# Substitutions in a minibinder against a nicotinamide-nucleotide amidohydrolase family protein

The target is a nicotinamide-nucleotide amidohydrolase family protein from Methanomassiliicoccales.

Target sequence: MAASDLQELMLEKGLTLSLAESCTGGMISSSITDRPGSSAYFIGSAITYSNQSKISILGVRPETISEFGAVSRETSVEMALGASRIFDTDISASVTGIAGPDGGSVSKPIGTVWMTVTDGSRCISSVFHFDGNRDDIRTNSANALIDMIIDFVKGVL

Starting binder sequence: MSEEDKRRGQDLWLEFMDEFDDAPPSEEVRDDWEEYLDENADEEVKEAGLEYFEELLERRRRR

A model of the two together, with the target as the first chain:
């Protein structure tokens, strides 16, 4: 399982993790904490569902959201860096996307999800386009972010 | 218009984006934005919101 592999890797490397979630509503954090022993590396997360909470909690700049949207590379970077500052963790990651069933546009259809992983200075971002209903998109986002963190820590990214 | 009116207009845009699918500033959303302003702002805040929207459109054209 991805969460199991993540835990083993983080403990092996002696690294800490924090998250900034939005569309996933805490599902990624829940997957991580379901495993006993996760407190050894998982420090915490912020679930910043609204634009205002991204600003007030994570320090995302209002201009970034106004210009690029909450579901954007630029916002995902600021969310991840915000989590890094707030939780003071070695690795931090963000997810922001459109889970549906409402929403979506031609340029950002339902299933569009931006993710960023950072060590506090270097940031790697990716966009995903998931199919399925709201639960599918949220679940796939959780799995994809965990895999992306693993790849980042292993040096594949 | 006042500094407060400008800030209110910008805040309303952020709220609009939360409710309207994270839509970027574009001509496609202009009518929806104007309607949103009519429902949520007085005349001075509406003016500020429309001016802010034009500014956002201009920034996107430059990219």
């Amino acid at each position: 399982m991805a969460a199991s592999d993540l835990q083993e890797l983080m403990l092996e490397k002696g690294l800490t993790l924090s998250l900034a979630e939005s569309c996933t509503g805490g599902m990624i954090s829940s997957s991580i904490t379901d495993r006993p022993g996760s407190s050894a590396y998982f420090i915490g997360s912020a679930i910043t569902y609204s634009n205002q909470s991204k600003i007030s909690i994570l320090g995302v700049r209002p201009e970034t959201i106004s210009e690029f949207g909450a579901v954007s590379r630029e916002t995902s970077v600021e969310m991840a860096l915000g989590a890094s500052r707030i939780f003071d963790t070695d690795i931090s990651a963000s997810v922001t996307g459109i889970a549906g069933p409402d929403g979506g546009s031609v340029s950002k259809p339902i299933g569009t999800v931006w993710m960023t992983v950072t060590d506090g200075s270097r940031c790697i971002s990716s966009v995903f386009h998931f199919d399925g209903n709201r639960d599918d998109i949220r679940t796939n986002s959780a799995n994809a972010l965990i895999d992306m963190i693993i790849d980042f820590v292993k040096g594949v990214l | 218009m006042s500094e407060e009116d400008k800030r209110r207009g910008q805040d309303l845009w952020l709220e609009f984006m939360d409710e309207f699918d994270d839509a970027p500033p574009s001509e496609e959303v202009r009518d929806d934005w104007e309607e949103y302003l009519d429902e949520n702002a007085d005349e001075e805040v509406k003016e500020a919101g429309l001016e802010y929207f034009e500014e956002l459109l201009e920034r996107r054209r430059r990219r």

Every structure and outcome here is a computed prediction, with no laboratory measurement of binding behind it.

## 1. Position 22

What happens on changing binder aspartate 22 to tryptophan, in the loop after helix 1?

The variant underperforms heavily in silico, so the starting sequence remains the working design. Asp22 lies against target Gly69, Ala70 and Val71, hydrogen bonds to the backbone of Ala70 and Val71, and forms a salt bridge with target Lys108. With Trp22, the binder cannot be placed reliably. A bulky, uncharged ring probably cannot replace a small carboxylate at this polar site.

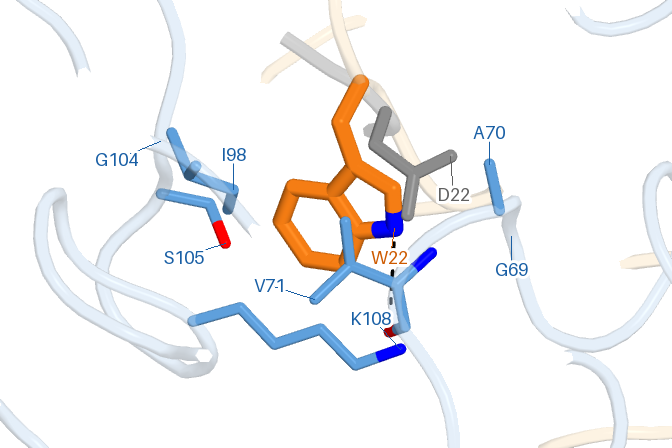
Aspartate 22 to tryptophan, with the old side chain gray, the new one orange and target residues, including Ala70, Val71 and Lys108, blue. In every panel, a dashed line is a polar contact in that particular model; the description keeps to bonds found in a majority of the models.

## 2. Position 25

Further along that loop, how does proline 25 to histidine fare?

It is predicted to be damaging and is dropped. Pro25 only grazes target Ser66 and Glu67, whereas His25 settles against Glu67. The added contact does not explain the decline; perhaps proline's rigidity helps shape the loop.

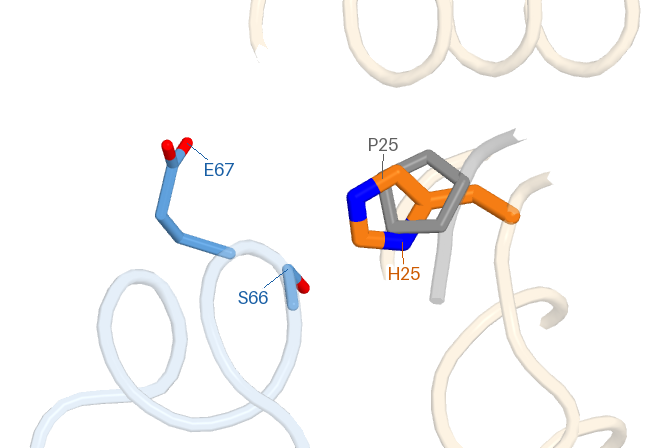
Proline 25 to histidine, beside target Ser66 and Glu67.

## 3. Positions 17 and 20

What comes of pairing methionine 17 to glutamine, in helix 1, with phenylalanine 20 to histidine, in the following loop?

The pair outperforms the working design in silico, and both substitutions are carried forward. Met17 rests against target Ile65 and Ser66. Gln17 stays against Ile65 and hydrogen bonds to the backbone of both, as an amide is well equipped to do. Position 20 has no lasting target contact before or after, and binder Asp21 loses its hydrogen bond to the backbone of target Gly103. The new bonds may explain the gain, but neither substitution is tested alone.

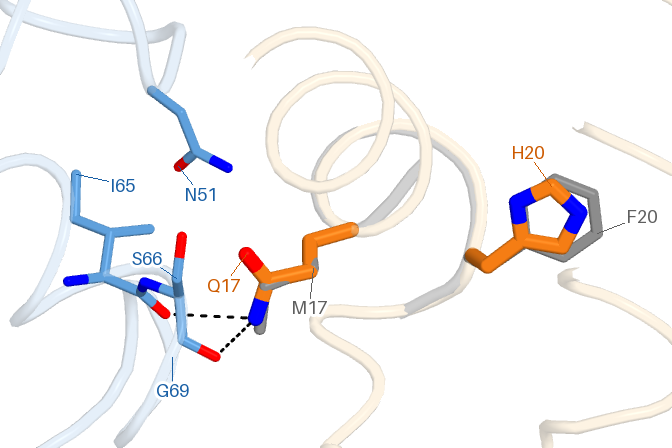
Methionine 17 to glutamine and phenylalanine 20 to histidine, with target Asn51, Ile65, Ser66 and Gly69.

## 4. Positions 18 and 59

How does the binder respond to aspartate 18 to threonine, in helix 1, plus arginine 59 to tryptophan, in helix 3?

The prediction is severe damage, and neither is kept. Asp18 contacts target Asn51 and hydrogen bonds to its backbone, while Arg59 leans on target Glu67. The variant has no dependable modelled complex. Branched threonine may fit poorly beside Asn51, and tryptophan removes a positive charge near Glu67, but their effects cannot be separated.

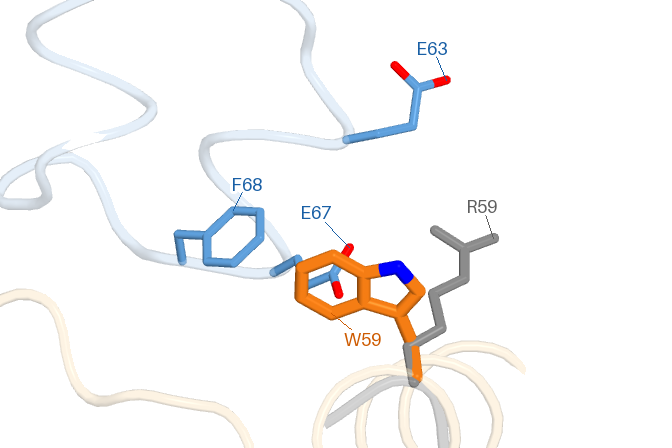
Arginine 59 to tryptophan, laid onto the earlier design's pose, near target Glu63, Glu67 and Phe68.

## 5. Position 22

What is the effect of aspartate 22 to asparagine in the binder's loop?

This variant underperforms by a wide margin in silico and is discarded. No convincing bound arrangement emerges. Asparagine is about the size of aspartate and can still hydrogen bond, but it cannot form the salt bridge to target Lys108. That suggests the charge itself matters.

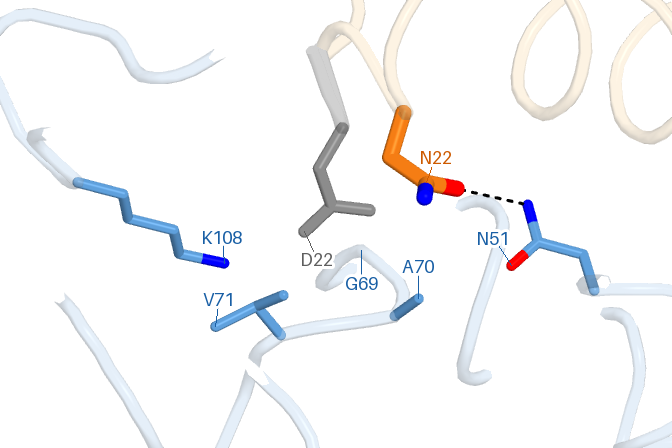
Aspartate 22 to asparagine, among target Gly69, Ala70, Val71 and Lys108.

## 6. Position 14

In helix 1, what does leucine 14 to tyrosine do?

It is predicted to be highly damaging, so leucine stays. Leu14 nestles against target Ile65, and its backbone hydrogen bonds to target Asn51. With Tyr14, the binder's placement becomes uncertain. A long aromatic side chain may crowd a spot suited to a smaller aliphatic one.

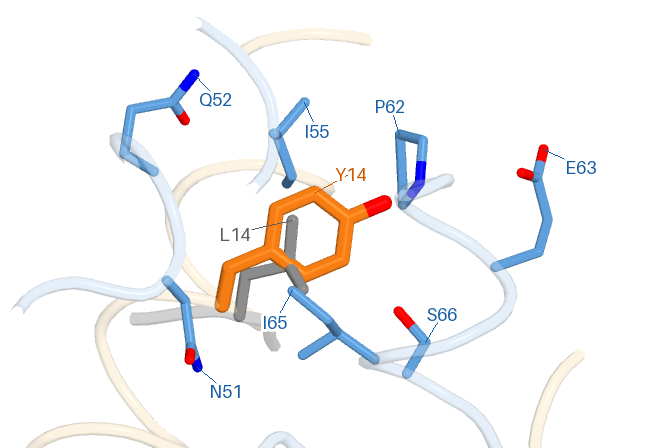
Leucine 14 to tyrosine, with target residues including Asn51, Ile55 and Ile65.

## 7. Position 59

How does arginine 59 to phenylalanine, in helix 3, compare with the working design?

It underperforms sharply in silico and is not retained. Phe59 keeps arginine's contact with target Glu67 and adds target Phe68, but binder Gln17 loses its hydrogen bond to the backbone of target Ser66. The extra packing apparently cannot offset that loss, or the removal of positive charge beside an acidic residue.

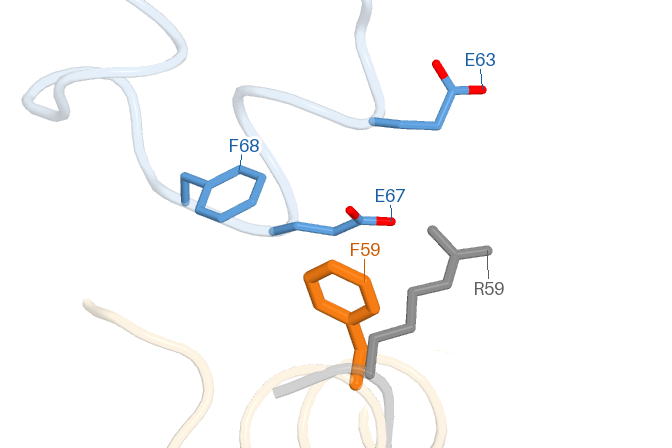
Arginine 59 to phenylalanine, facing target Glu63, Glu67 and Phe68.

## 8. Positions 59 and 63

What follows from arginine 59 to tyrosine together with arginine 63 to tryptophan, at the binder's C-terminal end?

Together they are predicted to be very damaging, and both arginines remain. Arg59 touches target Glu67, while Arg63 forms a salt bridge with it and lies against target Phe68. The variant finds no reliable position on the target. Losing positive charge near Glu67 is a plausible cause, as is the bulk of either ring.

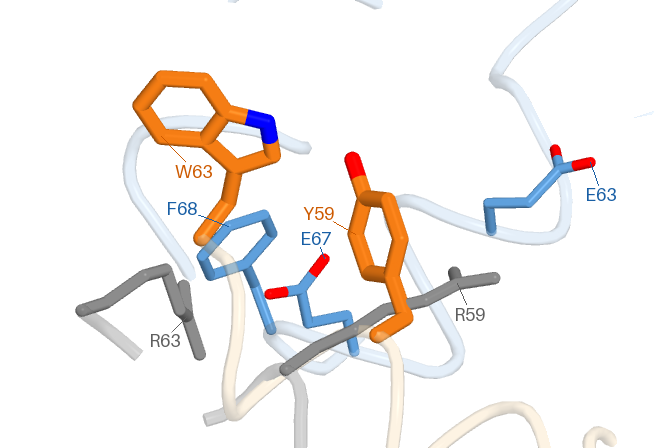
Arginine 59 to tyrosine and arginine 63 to tryptophan, near target Glu63, Glu67 and Phe68.

## 9. Positions 14 and 21

What about leucine 14 to phenylalanine, in helix 1, with aspartate 21 to methionine, in the loop?

In silico the combination underperforms badly, and it is set aside. Leu14 meets target Asn51 and Ile65, and Asp21 sits against target Gly103; the variant's complex is too uncertain to read. The result echoes Tyr14 and hints that rings fit poorly there, although Met21 may contribute.

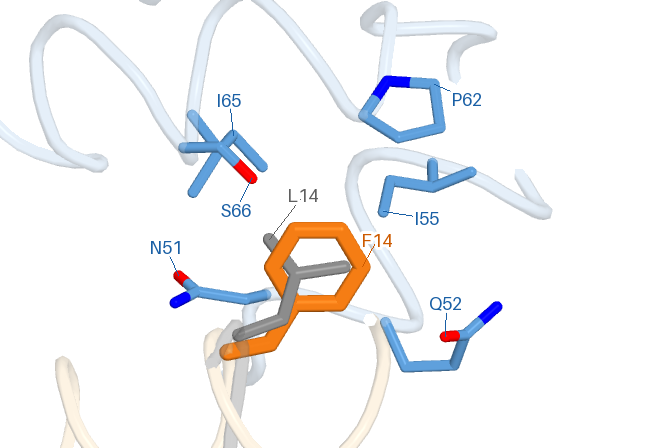
Leucine 14 to phenylalanine, with target residues including Asn51, Ile55 and Ile65.

## 10. Position 13

Where does tryptophan 13 to phenylalanine, in helix 1, leave the binder?

The substitution is predicted to be tolerated, with no clear gain, so the working design keeps tryptophan. Trp13 covers target Ser66 and hydrogen bonds to its backbone. Phe13 preserves the packing but has no ring NH to donate, so that bond appears dispensable.

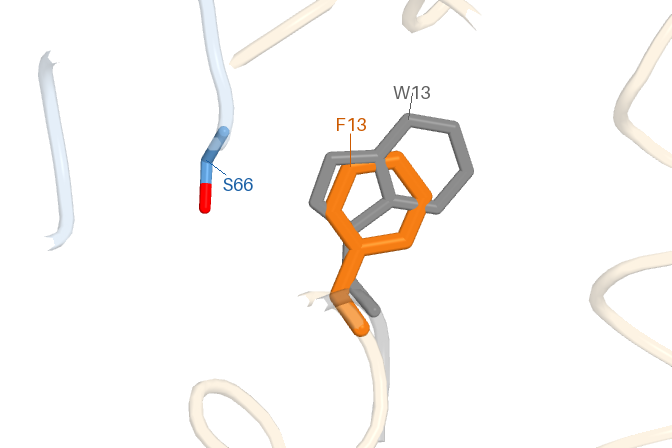
Tryptophan 13 to phenylalanine, next to target Ser66.

## 11. Positions 56 and 59

Within helix 3, what results from leucine 56 to alanine and arginine 59 to proline?

The variant greatly underperforms in silico and goes no further. Leu56 lies across target Ser66 and Glu67, and Arg59 also meets Glu67. Afterward, no trustworthy interface is modelled. Alanine has little reach and proline tends to break helices, so either could be responsible.

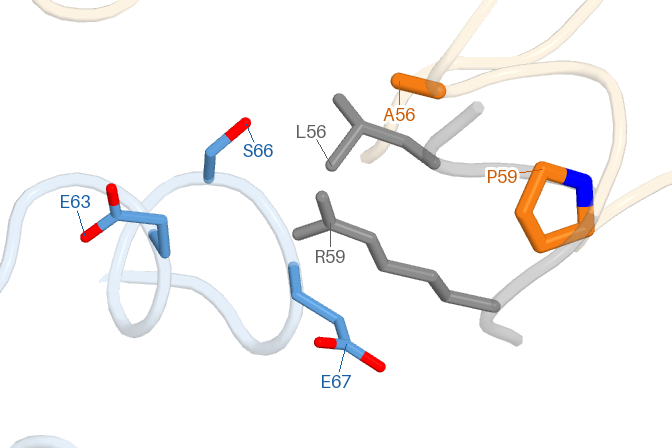
Leucine 56 to alanine and arginine 59 to proline, opposite target Glu63, Ser66 and Glu67.

## 12. Positions 22 and 63

How do aspartate 22 to glutamate, in the loop, and arginine 63 to methionine, at the C terminus, perform together?

Heavy damage is predicted, and the working design stands. Asp22 and Arg63 form salt bridges with target Lys108 and Glu67 respectively, whereas the variant has no well-defined binding mode. Glutamate keeps the charge but may be too long to meet the backbone of target Ala70 and Val71. Methionine gives up a charge, however, so length alone cannot be blamed.

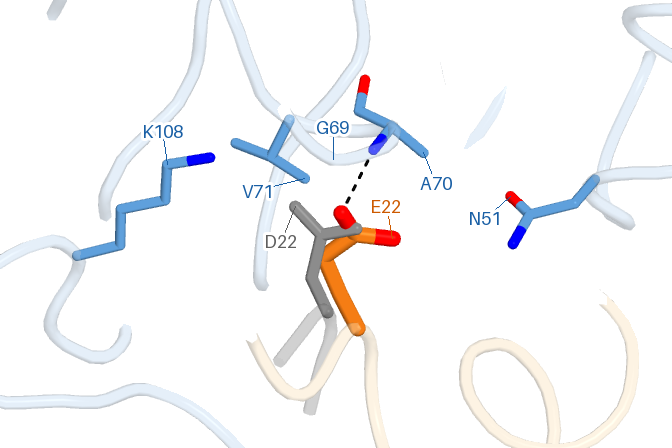
Aspartate 22 to glutamate, beside target Gly69, Ala70, Val71 and Lys108.

## 13. Position 22

What does the loop substitution aspartate 22 to glycine produce?

The variant underperforms drastically in silico, and aspartate is retained. Glycine has no side chain to offer target Ala70, Val71 or Lys108, and the model cannot seat the binder with confidence. Since large, similar-sized and tiny neutral replacements all fare poorly, the missing carboxylate is the likeliest common cause.

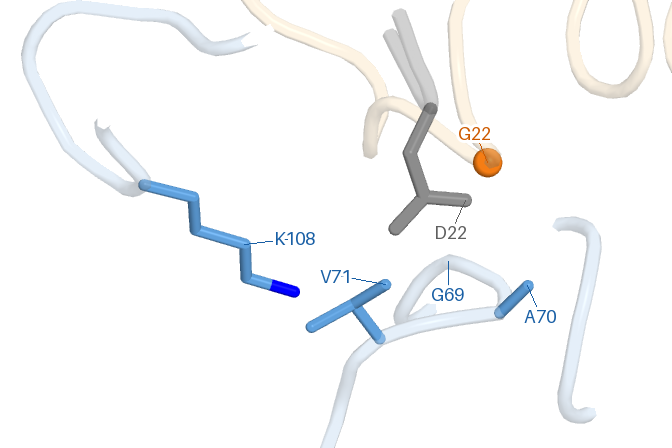
Aspartate 22 to glycine, with target Gly69, Ala70, Val71 and Lys108.

## 14. Position 6

Early in helix 1, what is the consequence of lysine 6 to glutamate?

It ties roughly with the working design in silico and is not adopted. Neither side chain makes sustained contact with the target, which probably explains why reversing the charge matters so little.

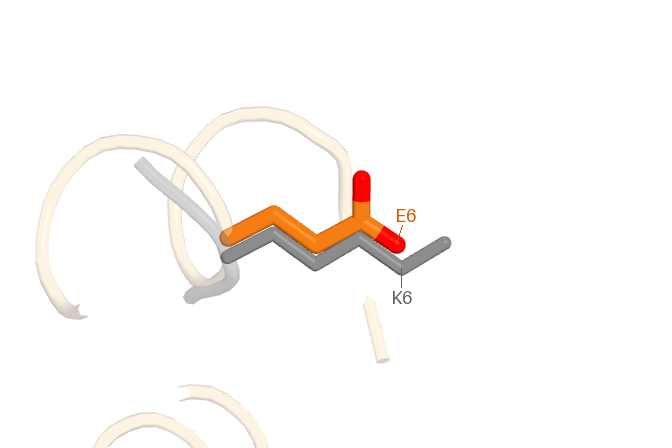
Lysine 6 to glutamate, with no target residue close enough to draw.

## 15. Position 24

What does the loop substitution proline 24 to valine bring?

It is predicted to be advantageous and joins the working design. Pro24 has no persistent target contact, whereas Val24 sets its nonpolar side chain against target Phe68. Binder Pro25 now rests on target Glu67, and binder Arg60 hydrogen bonds to that residue's backbone. Valine probably supplies hydrophobic packing while letting the neighboring parts settle closer.

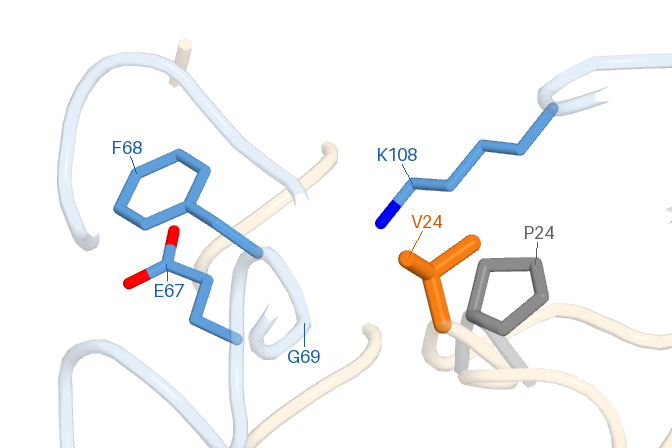
Proline 24 to valine, near target Glu67, Phe68, Gly69 and Lys108.

## 16. Positions 24 and 26

In the same loop, how do valine 24 to phenylalanine and serine 26 to aspartate fare?

They underperform severely in silico, and both are dropped. Phe24 contacts target Ser107 and Lys108 instead of Phe68, and binder Pro25 loses its packing against target Glu67. Position 26 has no stable target contact in either form. The ring may be too large for valine's place, though an indirect effect of Asp26 cannot be excluded.

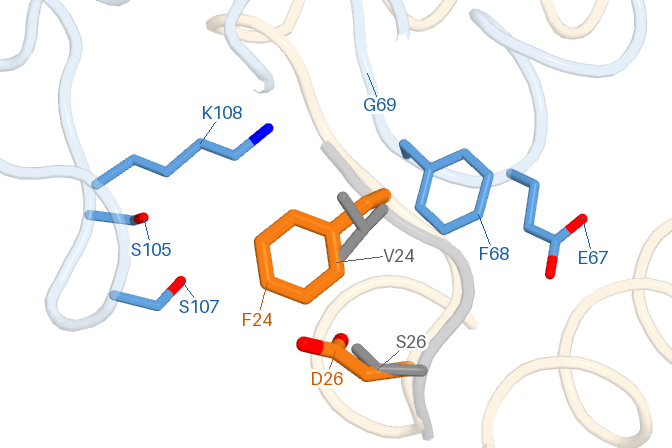
Valine 24 to phenylalanine and serine 26 to aspartate, with target Glu67, Phe68, Ser107 and Lys108.

## 17. Position 11

What happens with aspartate 11 to asparagine in helix 1?

The change is predicted to be tolerated but about neutral, leaving the working design as it is. Neither residue engages the target consistently, so this charge seems to contribute little.

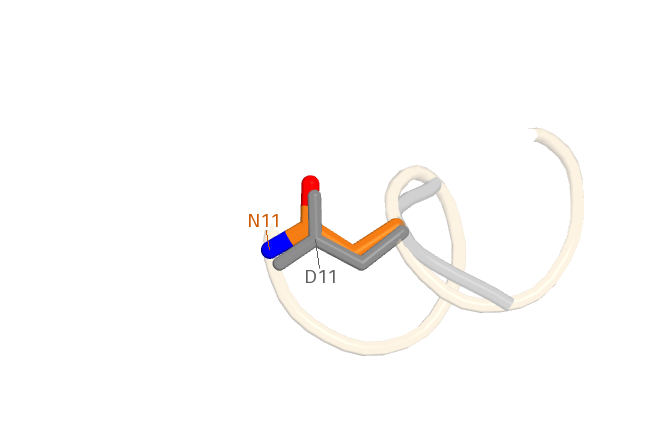
Aspartate 11 to asparagine, with no target residue near enough to show.

## What the predictions favor

The best design carries methionine 17 to glutamine, phenylalanine 20 to histidine and proline 24 to valine. It far outperforms the starting design in silico, and its interface is modelled with confidence.

Final binder sequence: MSEEDKRRGQDLWLEFQDEHDDAVPSEEVRDDWEEYLDENADEEVKEAGLEYFEELLERRRRR

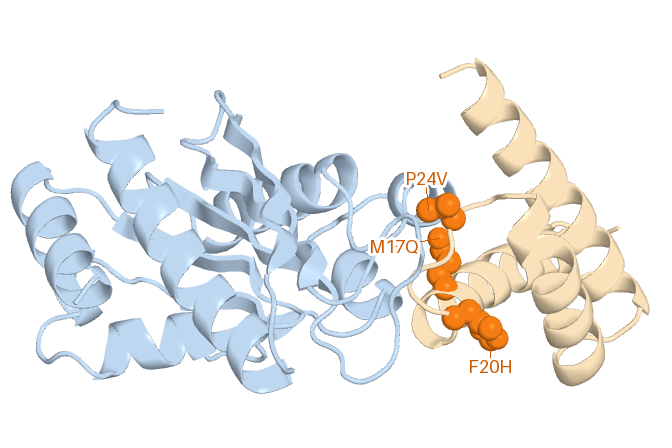
The whole final complex, with the target pale blue, the binder pale orange and side chains that differ from the start as orange spheres.

The predictions favor a binder that grips the target from Ile65 to Val71, pairing polar side chains with its backbone. The clearest preference is for aspartate at binder position 22, where it meets target Ala70, Val71 and Lys108. Nearby, they favor compact, nonpolar Val24 against target Phe68, and proline at 25.

In helix 1, the favored arrangement has aliphatic Leu14 against target Asn51, Ile55 and Ile65, Asp18 bonded to target Asn51, and Gln17 bonded to the backbone of target Ile65 and Ser66, though glutamine's benefit is seen only alongside His20. Either tryptophan or phenylalanine serves at 13. Toward the binder's C terminus, Tyr52 and Leu56 cover target Ser66, Arg59 and Arg60 engage target Glu67, and Arg63 lies against target Phe68.

The predictions argue against neutral residues at 22, histidine at 25, and aromatic rings at 14, 59 and possibly 24. Charge changes at 6 and 11 offer little, and an added contact appears worthwhile only when it preserves the charge pairing and shape that already suit the target.